# Fitting an Antibody to an Acidic Patch with a Greasy Floor

The target is a DUF861 domain-containing protein from the Terrabacteria group. The site poses a mixed chemical problem: many acidic side chains stand around strands that also expose greasy ones. A binder has to answer the negative charge and still cover the oily surface between. The binder here is an antibody Fv, with a heavy and a light chain.

Every structure and every verdict below is computed from modelled interfaces; nothing has been measured.

Each round applies its edits to the template, the best design so far. Edits join the template only if the round is predicted to improve on it. Residues are numbered sequentially along each chain.

Target sequence: MEAVFSNVDRLFGQLEPDPDRPEDIDVGDPEMFVGSLTEGAIESGVWTCSVGGWPETDYAVNEVMVMVAGRLRITNEDGSVHELSAGDMFFLPKGWAGRWDVLEDMKKIYFIVE

Starting template: VH: QVQLQESGAELVRPGASVKLSCKASGYFFSYRFLNWVKQRPGQGLEWIGNIQFHKGRTNYNQKFKDKATLTVDKSSNTAYIQLSSPTSEDSAVYYCTRLRAGKNYWGQGTTLTVSA VL: DIQLTQSPALMSASPGEKVTMTCSASSSIRNVYWYQQKPRSSPKPWIYLTNNLQSGVPARFSGSGSGTSYSLTISSMEAEDAATYYCQQRDYPPLTFGGGTKLELK

Predicted complex (target, then binder):
Amino acid sequence: MEAVFSNVDRLFGQLEPDPDRPEDIDVGDPEMFVGSLTEGAIESGVWTCSVGGWPETDYAVNEVMVMVAGRLRITNEDGSVHELSAGDMFFLPKGWAGRWDVLEDMKKIYFIVE
Amino acid sequence: QVQLQESGAELVRPGASVKLSCKASGYFFSYRFLNWVKQRPGQGLEWIGNIQFHKGRTNYNQKFKDKATLTVDKSSNTAYIQLSSPTSEDSAVYYCTRLRAGKNYWGQGTTLTVSA
Amino acid sequence: DIQLTQSPALMSASPGEKVTMTCSASSSIRNVYWYQQKPRSSPKPWIYLTNNLQSGVPARFSGSGSGTSYSLTISSMEAEDAATYYCQQRDYPPLTFGGGTKLELK
Repeated sequence: MEAVFSNVDRLFGQLEPDPDRPEDIDVGDPEMFVGSLTEGAIESGVWTCSVGGWPETDYAVNEVMVMVAGRLRITNEDGSVHELSAGDMFFLPKGWAGRWDVLEDMKKIYFIVE
Repeated sequence: QVQLQESGAELVRPGASVKLSCKASGYFFSYRFLNWVKQRPGQGLEWIGNIQFHKGRTNYNQKFKDKATLTVDKSSNTAYIQLSSPTSEDSAVYYCTRLRAGKNYWGQGTTLTVSA
Repeated sequence: DIQLTQSPALMSASPGEKVTMTCSASSSIRNVYWYQQKPRSSPKPWIYLTNNLQSGVPARFSGSGSGTSYSLTISSMEAEDAATYYCQQRDYPPLTFGGGTKLELK
């Protein structure tokens, strides 16, 4: 196994449509794109999403994210609301339920462990 | 790395339902989509559809919507394609694939032969 | 559906010749993906996101294009390059492949 090197500008310049787009989108019609750095025990890369929203009922992974641009609202199952913008980091644990609402076209860096 | 292991070659009579499998192993996460691709002898490639292990979500090429049924067994990390009422047109190699940017993995293919 | 048309369907090249084959889309797409396939083998990922070589692909291969017009180029044909090449788009479901260009050694 060898080390992998890139940078966020290169990854954001090499996006493809996200093959894992949520099916249950209920706000807008967001376009989602992904640029992959690693696949393995840790998956990592960059992701973009235009304005839209959807519920999450059983988050499949543990995901740490860093907002690079845009605005995102995360609503927890208990109704608590958190708005995120560039520089904010957040973690969604496996099994999490709530909502994603992308309020302004967003970009993130992600790190995933299942 | 992701590894995709497909079931062995099948010889079936017309009309006999057949189910092919693809076991995903290595670092394959359950929320990812697995694709199925058909290739008839001496011909090109056709995308049949895909399926997500986590929630069983499917997307079908409309050409195959009435021919193919995609399912998963999340506990064994195995995807299936079932072909209804097979005809000679269904004789082909069937590939399962993981397709994401530069991370592209293909199973070895399963040859299906539908005899007269 | 996005139709991908590959030209020529069949071509030959002598060792050392420059080879160029094309993939035309019925409407604008963002990228193509290229595969190399030899007899009795599964398709091998070859070029991703239009112009990025998969690991292990010789530097004599390159990809280019945008919109509806894409190409794969081999700067200097080698015997091992004889194969069928397919292009693919992933921008608009259903995912579609071109009909292939069979490249033979002359």

## Heavy F to Q at 29, light L to I at 49, light R to E at 90

Heavy F29, in the H1 loop, covers target E43, I112, V113 and E114. Light L49 (L2) rests on target Q14, and light R90 (L3) forms a salt bridge with target E16.

As long as these three edits are included, the binder is predicted to underperform the template, which stays as it was. Heavy Q29 keeps only E114, light I49 still covers Q14, and light E90 now sits near E16 with the same charge. Heavy R100 gains a salt bridge to D20 and heavy K103 gains contact with S36. Lost greasy cover and the new acid-acid pairing may both contribute.

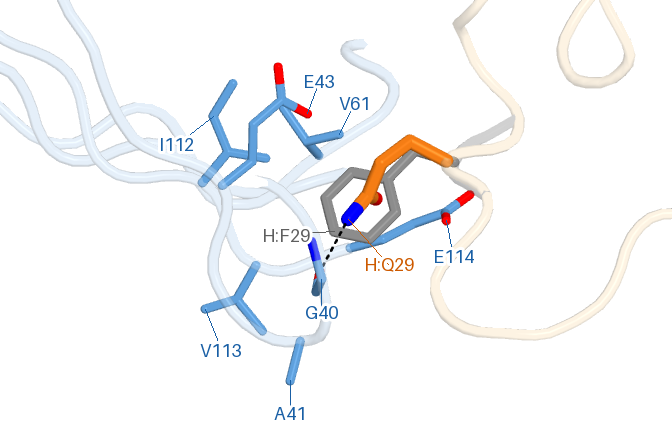
Heavy F to Q at position 29, old side chain gray and new one orange, with target residues G40, A41, E43, V61, I112, V113 and E114 in blue. Dashes in these pictures mark polar contacts in a single prediction; a bond that most other predictions lack is treated as absent in the text.

## Heavy R to K at 57, heavy T to I at 58, heavy Y to W at 105

Heavy R57, in H2, lies against target E23. Its neighbor T58 has no lasting contact, and heavy Y105, in H3, only grazes target E39.

Carrying these edits, the binder is probably no different from the template in predicted strength, so the template is kept. Heavy K57 stays on E23 and its side chain hydrogen-bonds to the backbone of R21. I58 still touches nothing, W105 still grazes E39, and heavy R100 now also packs against E39. Lysine keeps the positive charge, which probably explains why little changes.

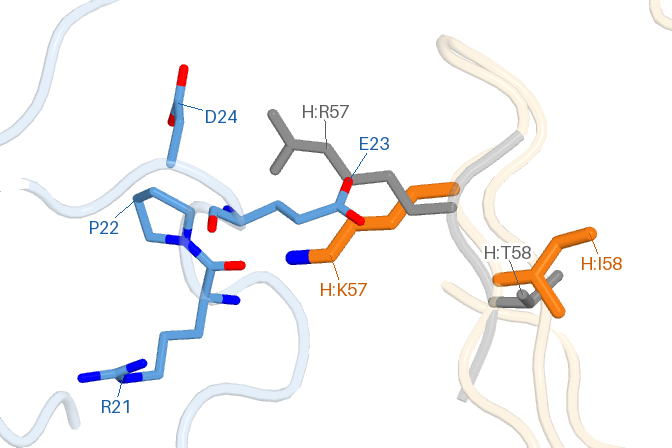
Heavy R to K at position 57 and T to I at position 58, with target residues R21, P22, E23 and D24.

## Heavy Y to I at 31

Heavy Y31, in H1, hydrogen-bonds to target E43 and lies over A60, V61 and I112.

According to the prediction, Y to I at position 31 makes the binder no better or worse at holding the target, and the template is unchanged. I31 keeps A60 and V61 but loses E43 and I112. Nearby, heavy S30 loses its hydrogen bonds to E114 and heavy R32 its salt bridge to D20, while heavy R57 gains one to D20. Isoleucine's retained greasy contact, with that new salt bridge, may offset the losses.

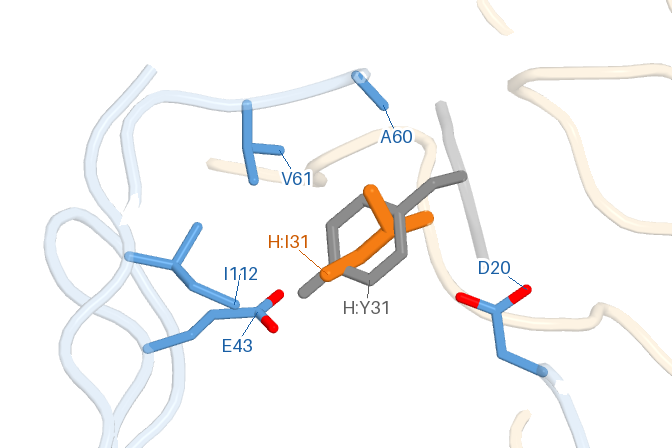
Heavy Y to I at position 31, with target residues D20, E43, A60, V61 and I112.

## Light N to V at 31

Light N31, in L1, sits at the edge of the interface, just reaching target L15.

Quick pass on N to V at position 31: it seems to hurt predicted binding, and the template stands. V31 makes no lasting contact. Valine cannot hydrogen-bond through its side chain as asparagine can, which may matter here, but so faint an original contact does not fully explain the drop.

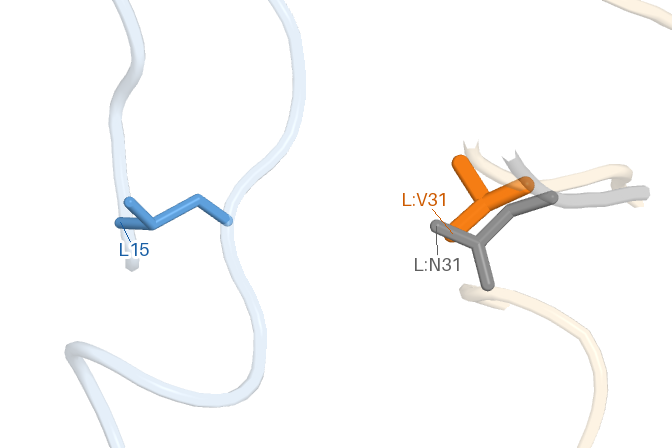
Light N to V at position 31, with target residue L15.

## Heavy R to H at 98, heavy Y to N at 105, light R to Y at 90

Two salt bridges are at stake: heavy R98 (H3) to target E39, and light R90 (L3) to target E16. Heavy Y105 grazes E39.

As long as these edits are included, the binder is predicted to track the template closely, so nothing is carried forward. Heavy H98 and N105 make no steady contact, light Y90 just meets P17, and heavy Y31 lets go of A60. The contacts alone would suggest a loss, so they do not explain this result.

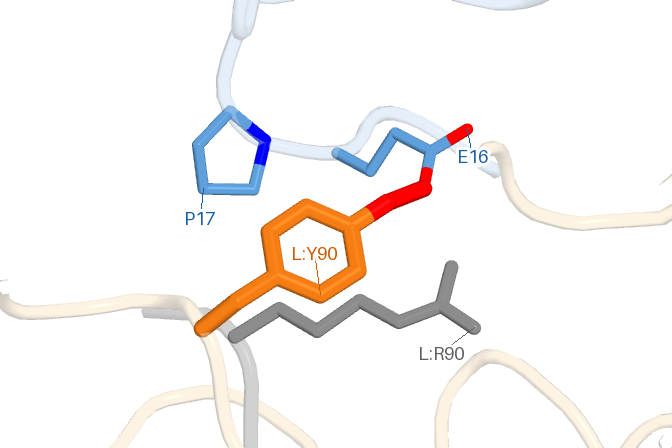
Light R to Y at position 90, with target residues E16 and P17.

## Heavy H to K at 54, heavy A to L at 101, light Y to G at 33

The side chain of heavy H54 (H2) hydrogen-bonds to the backbone of target D58 and covers A60. Heavy A101 (H3) uses its own backbone to hydrogen-bond to target E16, which light Y33 (L1) also hydrogen-bonds.

Carrying these edits, the binder is probably far weaker than the template, by prediction, and the template remains. The model gives no trustworthy placement for the edited binder, so its new contacts cannot be read. One plausible factor is that glycine at light 33 has no side chain to reach E16.

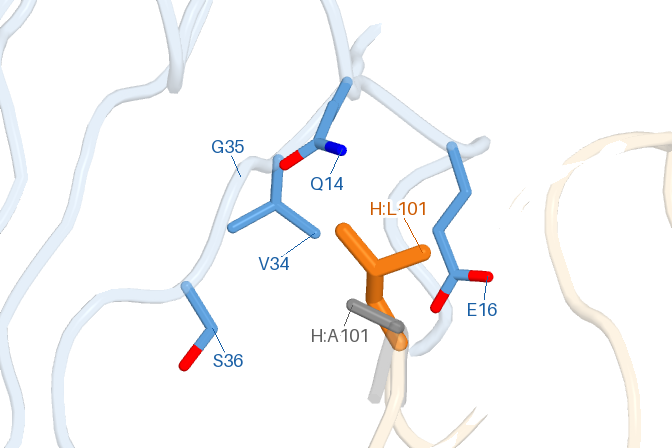
Heavy A to L at position 101, with target residues Q14, E16, V34, G35 and S36.

## Heavy F to E at 28, heavy R to L at 100, heavy K to H at 103

Heavy F28 (H1) lightly meets target E114. In H3, heavy R100 forms a salt bridge with target E39 and a hydrogen bond with Y110, while heavy K103 lies along E39.

According to the prediction, this trio makes the binder much worse at holding the target, and the template is unchanged. No dependable pose emerges to show the new contacts. The charge balance offers a likely reason: positive charge is removed near E39 and negative charge added near E114.

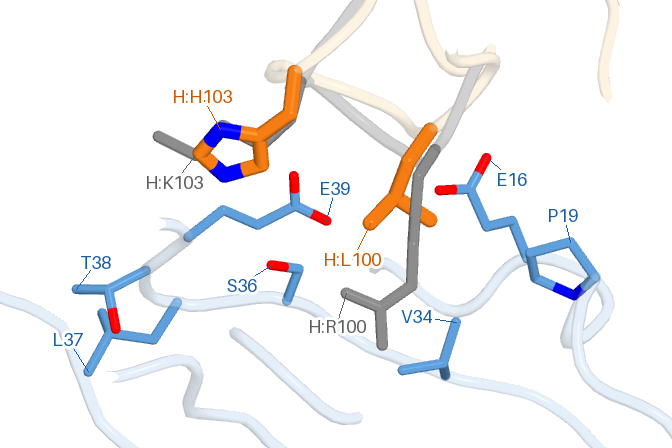
Heavy R to L at position 100 and K to H at position 103, with target residues E16, P19, V34, S36, L37, T38 and E39.

## Heavy R to K at 100, heavy Y to H at 105, light D to Y at 91

Heavy R100 again holds target E39 and Y110, and heavy Y105 grazes E39. Light D91, in L3, skims target P17.

Quick pass on these three: together they seem to hurt predicted binding badly, and the template stays. The modelled pose is too uncertain to compare contacts. Lysine keeps the charge at 100 but has fewer hydrogen-bonding groups than arginine, which may make it a poorer partner for both E39 and Y110. The other two edits could share the blame.

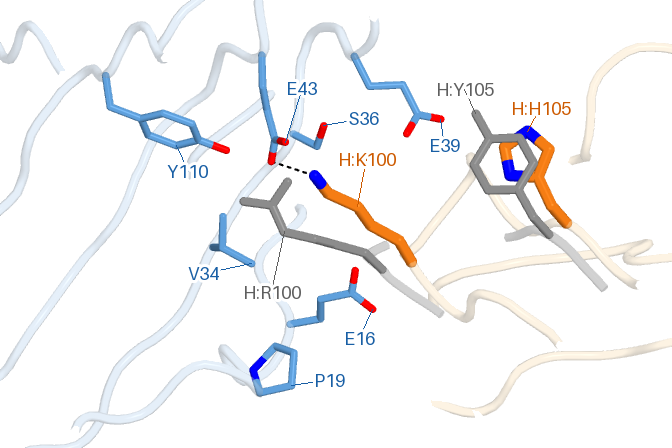
Heavy R to K at position 100 and Y to H at position 105, with target residues E16, P19, V34, S36, E39, E43 and Y110.

## Heavy S to D at 30, heavy Y to F at 105, light Y to E at 33

Heavy S30 (H1) hydrogen-bonds to target E114 through both backbone and side chain. Light Y33 hydrogen-bonds to target E16, and heavy Y105 touches the edge of E39.

As long as these edits are included, the binder is predicted to underperform the template by a wide margin, so none is kept. The model cannot place the result reliably. Two of the edits put an acid where the template meets an acid, so repulsion is a reasonable suspect.

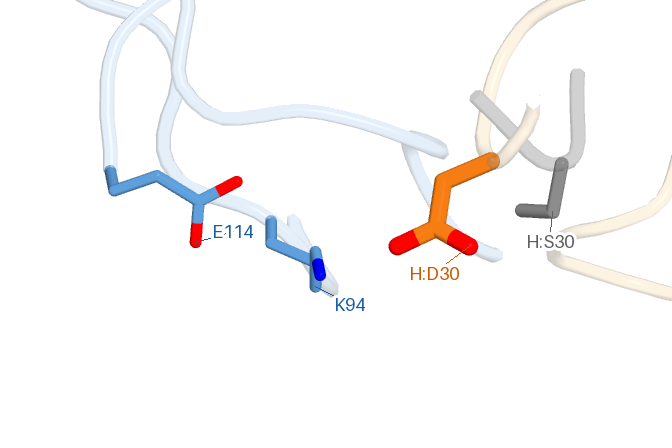
Heavy S to D at position 30, with target residues K94 and E114.

## Light L to E at 49

Light L49, in L2, covers target Q14, with E16 nearby.

Carrying L to E at position 49, the binder is probably much weaker than the template, according to the model, and the template holds. E49 loses the contact with Q14 and ends up close to E16. With only one edit in play, like-charge repulsion and the loss of a greasy side chain are the natural inference.

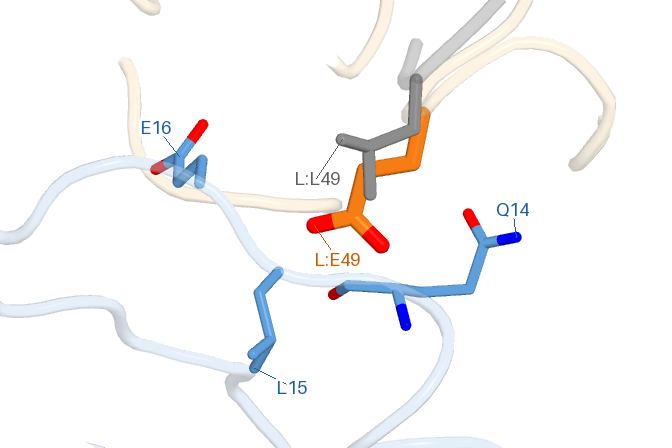
Light L to E at position 49, with target residues Q14, L15 and E16.

## Heavy F to K at 29, heavy F to K at 33, heavy R to Y at 100

Heavy F29 covers target E43, I112, V113 and E114. Heavy F33, also in H1, lies on P19 and D20 and hydrogen-bonds to D20 through its backbone. Heavy R100 holds E39 and Y110.

According to the prediction, these edits make the binder far worse at holding the target; the template stays. Yet new contacts are plentiful. K33 forms a salt bridge with E23, and its side chain reaches the backbone of P19 while packing there. Y100 covers P19, V34, S36 and E39 and hydrogen-bonds to E43 and Y110. Heavy R32 pairs with E39, and heavy N59 hydrogen-bonds to E23. Against that, K29 keeps only E114, and heavy Y31 loses A60. Stripping the greasy cover from I112 and V113 may be costly, but the contacts do not settle it.

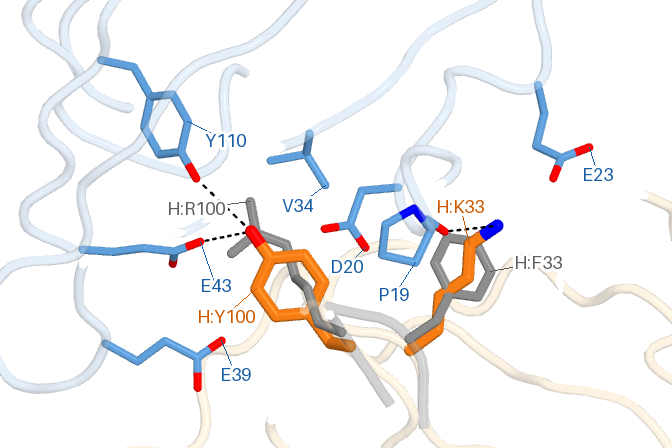
Heavy R to Y at position 100 and F to K at position 33, with target residues P19, D20, E23, V34, E39, E43 and Y110.

## Heavy A to G at 101

Heavy A101, in H3, meets target E16 through a backbone hydrogen bond; its small side chain makes no listed contact.

Quick pass on A to G at position 101: it seems to help predicted binding, and G101 joins the template. The backbone bond to E16 survives. Heavy R32 gains a salt bridge to E39 and heavy R98 one to D20, while heavy F33 lets go of P19. Glycine is smaller and more flexible, which may let the surrounding loop settle better.

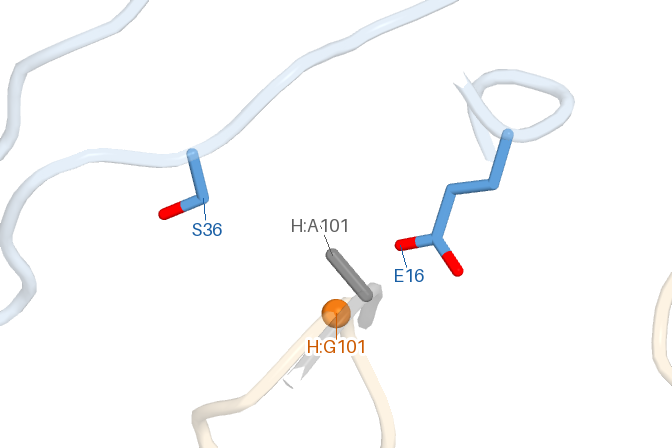
Heavy A to G at position 101, with target residues E16 and S36.

## Heavy Y to L at 27, heavy R to Q at 57, light Y to H at 33

Heavy Y27 (H1) covers target G40 and A41. In the current template heavy R57 lies on E23 and forms a salt bridge with D24, and light Y33 hydrogen-bonds to E16.

As long as these edits are included, the binder is predicted to underperform the template, which keeps its three original residues. L27 holds the same two neighbors. Q57 stays on E23 but loses the salt bridge, light H33 only brushes E16, and heavy K55 drops its hydrogen bond to T57. Losing a positive charge beside acids is a likely part of the cost.

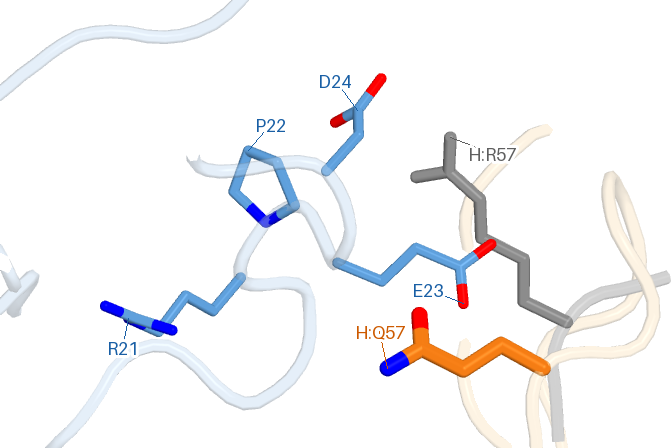
Heavy R to Q at position 57, with target residues R21, P22, E23 and D24.

## Heavy G to P at 102, light R to Y at 30, light P to Y at 93

Heavy G102 (H3) and light P93 (L3) have no lasting target contact. Light R30, in L1, lies on target F33.

Carrying these edits, the binder is probably stronger than the template, as modelled, and all three are carried forward. P102 now covers S36 and E39. Light Y30 covers P17 as well as F33, and light Y93 lies on P19 and hydrogen-bonds to D20. Heavy F29, Y31 and K55 add contacts with A41, E43 and D58 respectively. In exchange, heavy F33 loses its backbone bond to D20, and heavy R57 and R98 lose salt bridges to D24 and D20. More aromatic and greasy cover probably helps, though no single edit can be credited.

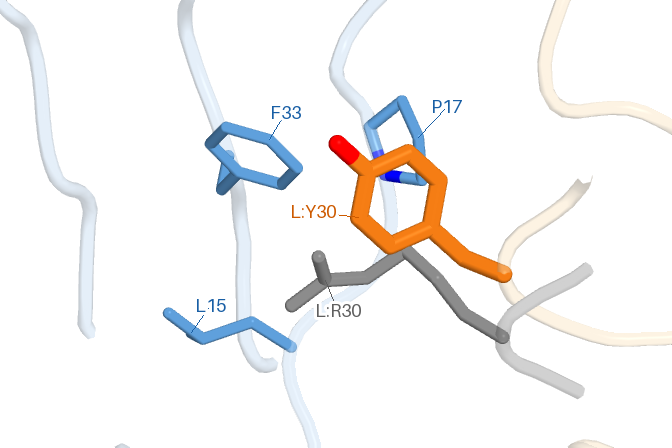
Light R to Y at position 30, with target residues L15, P17 and F33.

## Heavy F to H at 29, light Y to N at 33, light D to E at 91

Heavy F29 now covers A41 along with E43, I112, V113 and E114. Light Y33 hydrogen-bonds to E16. Light D91 lies on P17, with its charge uncomfortably near E16.

According to the prediction, these edits make the binder worse at holding the target, and the template is retained. The H29 side chain hydrogen-bonds to E114 and the backbone of G40, but loses A41, I112 and V113. Light N33 touches nothing steadily; E91 stays on P17. Heavy R98 and R100 pick up salt bridges to E43 and D18, while R100 gives up E16 and the backbone of P17. Heavy Y31 trades E43 for A60. A polar ring in place of a greasy one over I112 and V113 is a plausible cause.

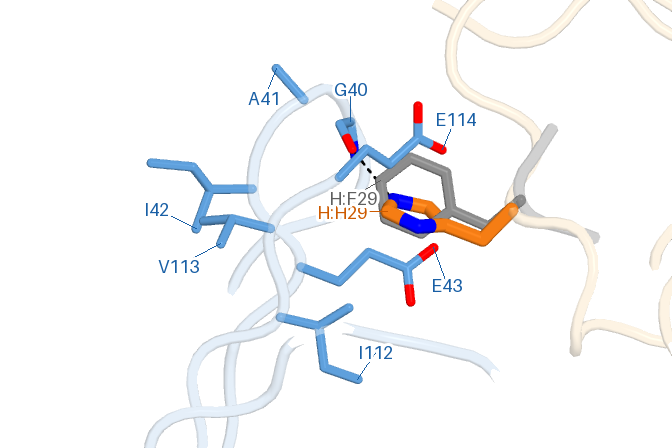
Heavy F to H at position 29, with target residues G40, A41, I42, E43, I112, V113 and E114.

## Heavy P to E at 102, light Y to F at 30, light N to A at 52

Heavy P102 covers S36 and E39, light Y30 covers P17 and F33, and light N52, in L2, brushes Q14.

Quick pass on these edits: they seem to hurt predicted binding severely, and the template keeps all three residues. Without a reliable pose, the new contacts stay unknown. An acid at heavy 102 would stand beside E39, so repulsion is a fair guess; the light-chain edits cannot be judged separately.

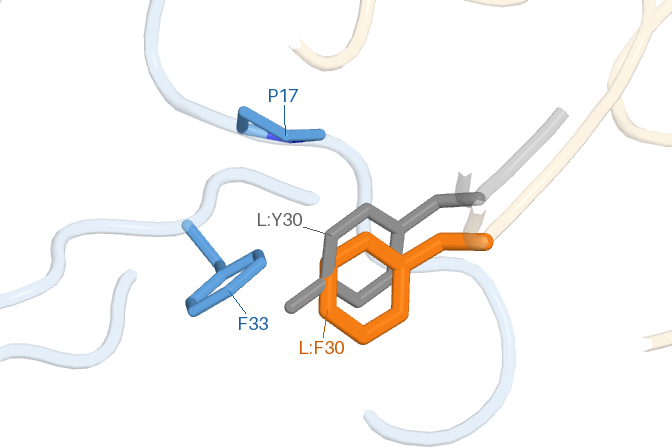
Light Y to F at position 30, with target residues P17 and F33.

## Heavy K to F at 103, light I to V at 29, light L to Y at 95

In the template heavy K103 merely grazes E39, and light I29 (L1) and L95 (L3) have no steady contact.

As long as these edits are included, the binder is predicted to track the template closely, so none is adopted. F103 now covers S36, L37, T38 and E39. V29 still touches nothing, and light Y95 skims P19. Heavy R32, F33 and R100 gain contacts with E39, P19 and V34, but heavy F29 loses A41 and K55 loses T57 and D58. The gains and losses may roughly cancel.

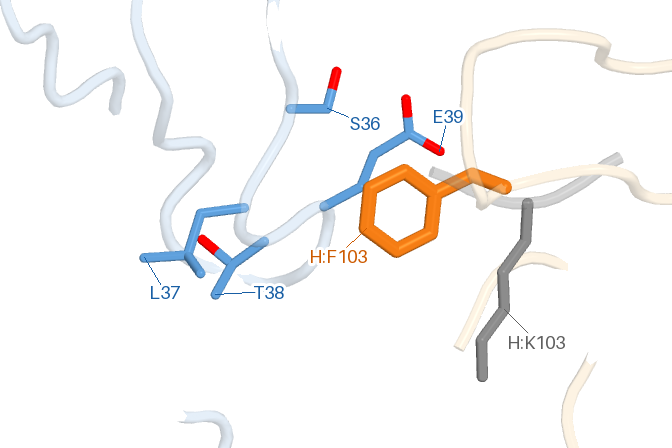
Heavy K to F at position 103, with target residues S36, L37, T38 and E39.

## Heavy Y to I at 31, heavy R to H at 32, heavy K to F at 103

Heavy Y31 hydrogen-bonds to E43 and covers it, V61 and I112. Its neighbor R32 forms a salt bridge with E43, and K103 grazes E39.

Carrying these edits, the binder is probably stronger than the template, again by prediction, and all three join it. I31 keeps V61, H32 hydrogen-bonds to E43 and packs there, and F103 spreads over S36, L37, T38 and E39. Heavy F33 regains P19, while heavy Q52 and R57 reach D20 through a hydrogen bond and a salt bridge. Heavy F29 loses A41, H54 the backbone of D58, and K55 its bond to T57. Clearing tyrosine from E43 may give histidine room there, but the edits are not separated.

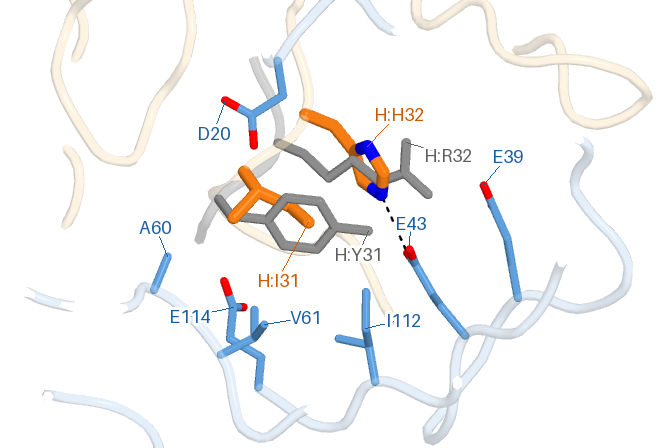
Heavy Y to I at position 31 and R to H at position 32, with target residues D20, E39, E43, A60, V61, I112 and E114.

## The final template

This last template is the overall best, predicted to be far stronger than the starting design. It carries heavy I31, H32, G101, P102 and F103, and light Y30 and Y93.

Final design: VH: QVQLQESGAELVRPGASVKLSCKASGYFFSIHFLNWVKQRPGQGLEWIGNIQFHKGRTNYNQKFKDKATLTVDKSSNTAYIQLSSPTSEDSAVYYCTRLRGPFNYWGQGTTLTVSA VL: DIQLTQSPALMSASPGEKVTMTCSASSSIYNVYWYQQKPRSSPKPWIYLTNNLQSGVPARFSGSGSGTSYSLTISSMEAEDAATYYCQQRDYYPLTFGGGTKLELK

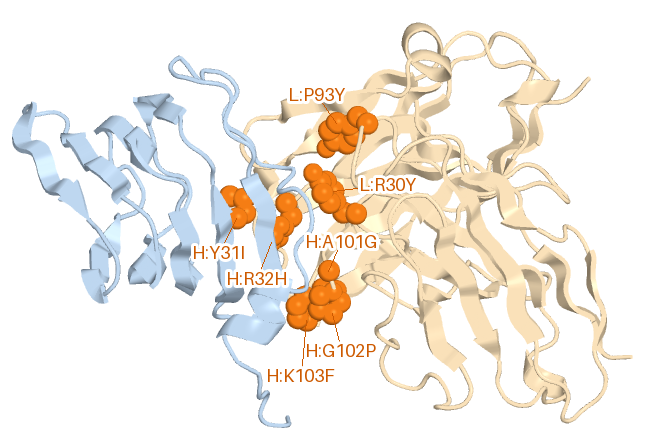
The whole final complex, target pale blue and binder pale orange, with side chains that differ from the start shown as orange spheres.

## What this target wants from a binder

The predictions favor a greasy aromatic at heavy 29, over I112 and V113. Q, K and H all did worse there, though always alongside other edits. At heavy 103, phenylalanine suits the S36 to E39 strand: it was neutral in one set and part of a gain in another. Heavy 31 tolerates isoleucine, which on its own changed little.

Facing the acids, arginine is favored at heavy 100; L, K and Y each appeared in much weaker sets. A positive charge at heavy 57 also looks useful, since lysine was tolerated and glutamine came with a loss. Not every salt bridge matters equally: removing those of heavy R98 and light R90 together cost nothing noticeable.

Small is best supported at heavy 101, where glycine helped by itself. Proline at heavy 102 and tyrosines at light 30 and 93 arrived together in a predicted gain, so their separate worth is open. Light Y33, which hydrogen-bonds to E16, is worth keeping: G, E, H and N all came with losses, never in isolation. Light N31 is worth keeping too, because valine alone weakened the prediction.

Above all, avoid new acids near E16, E39 and E114. The clearest case is light 49, where glutamate alone was heavily penalized; acids at heavy 28, 30 and 102 and at light 33 and 90 also appeared only in losing sets.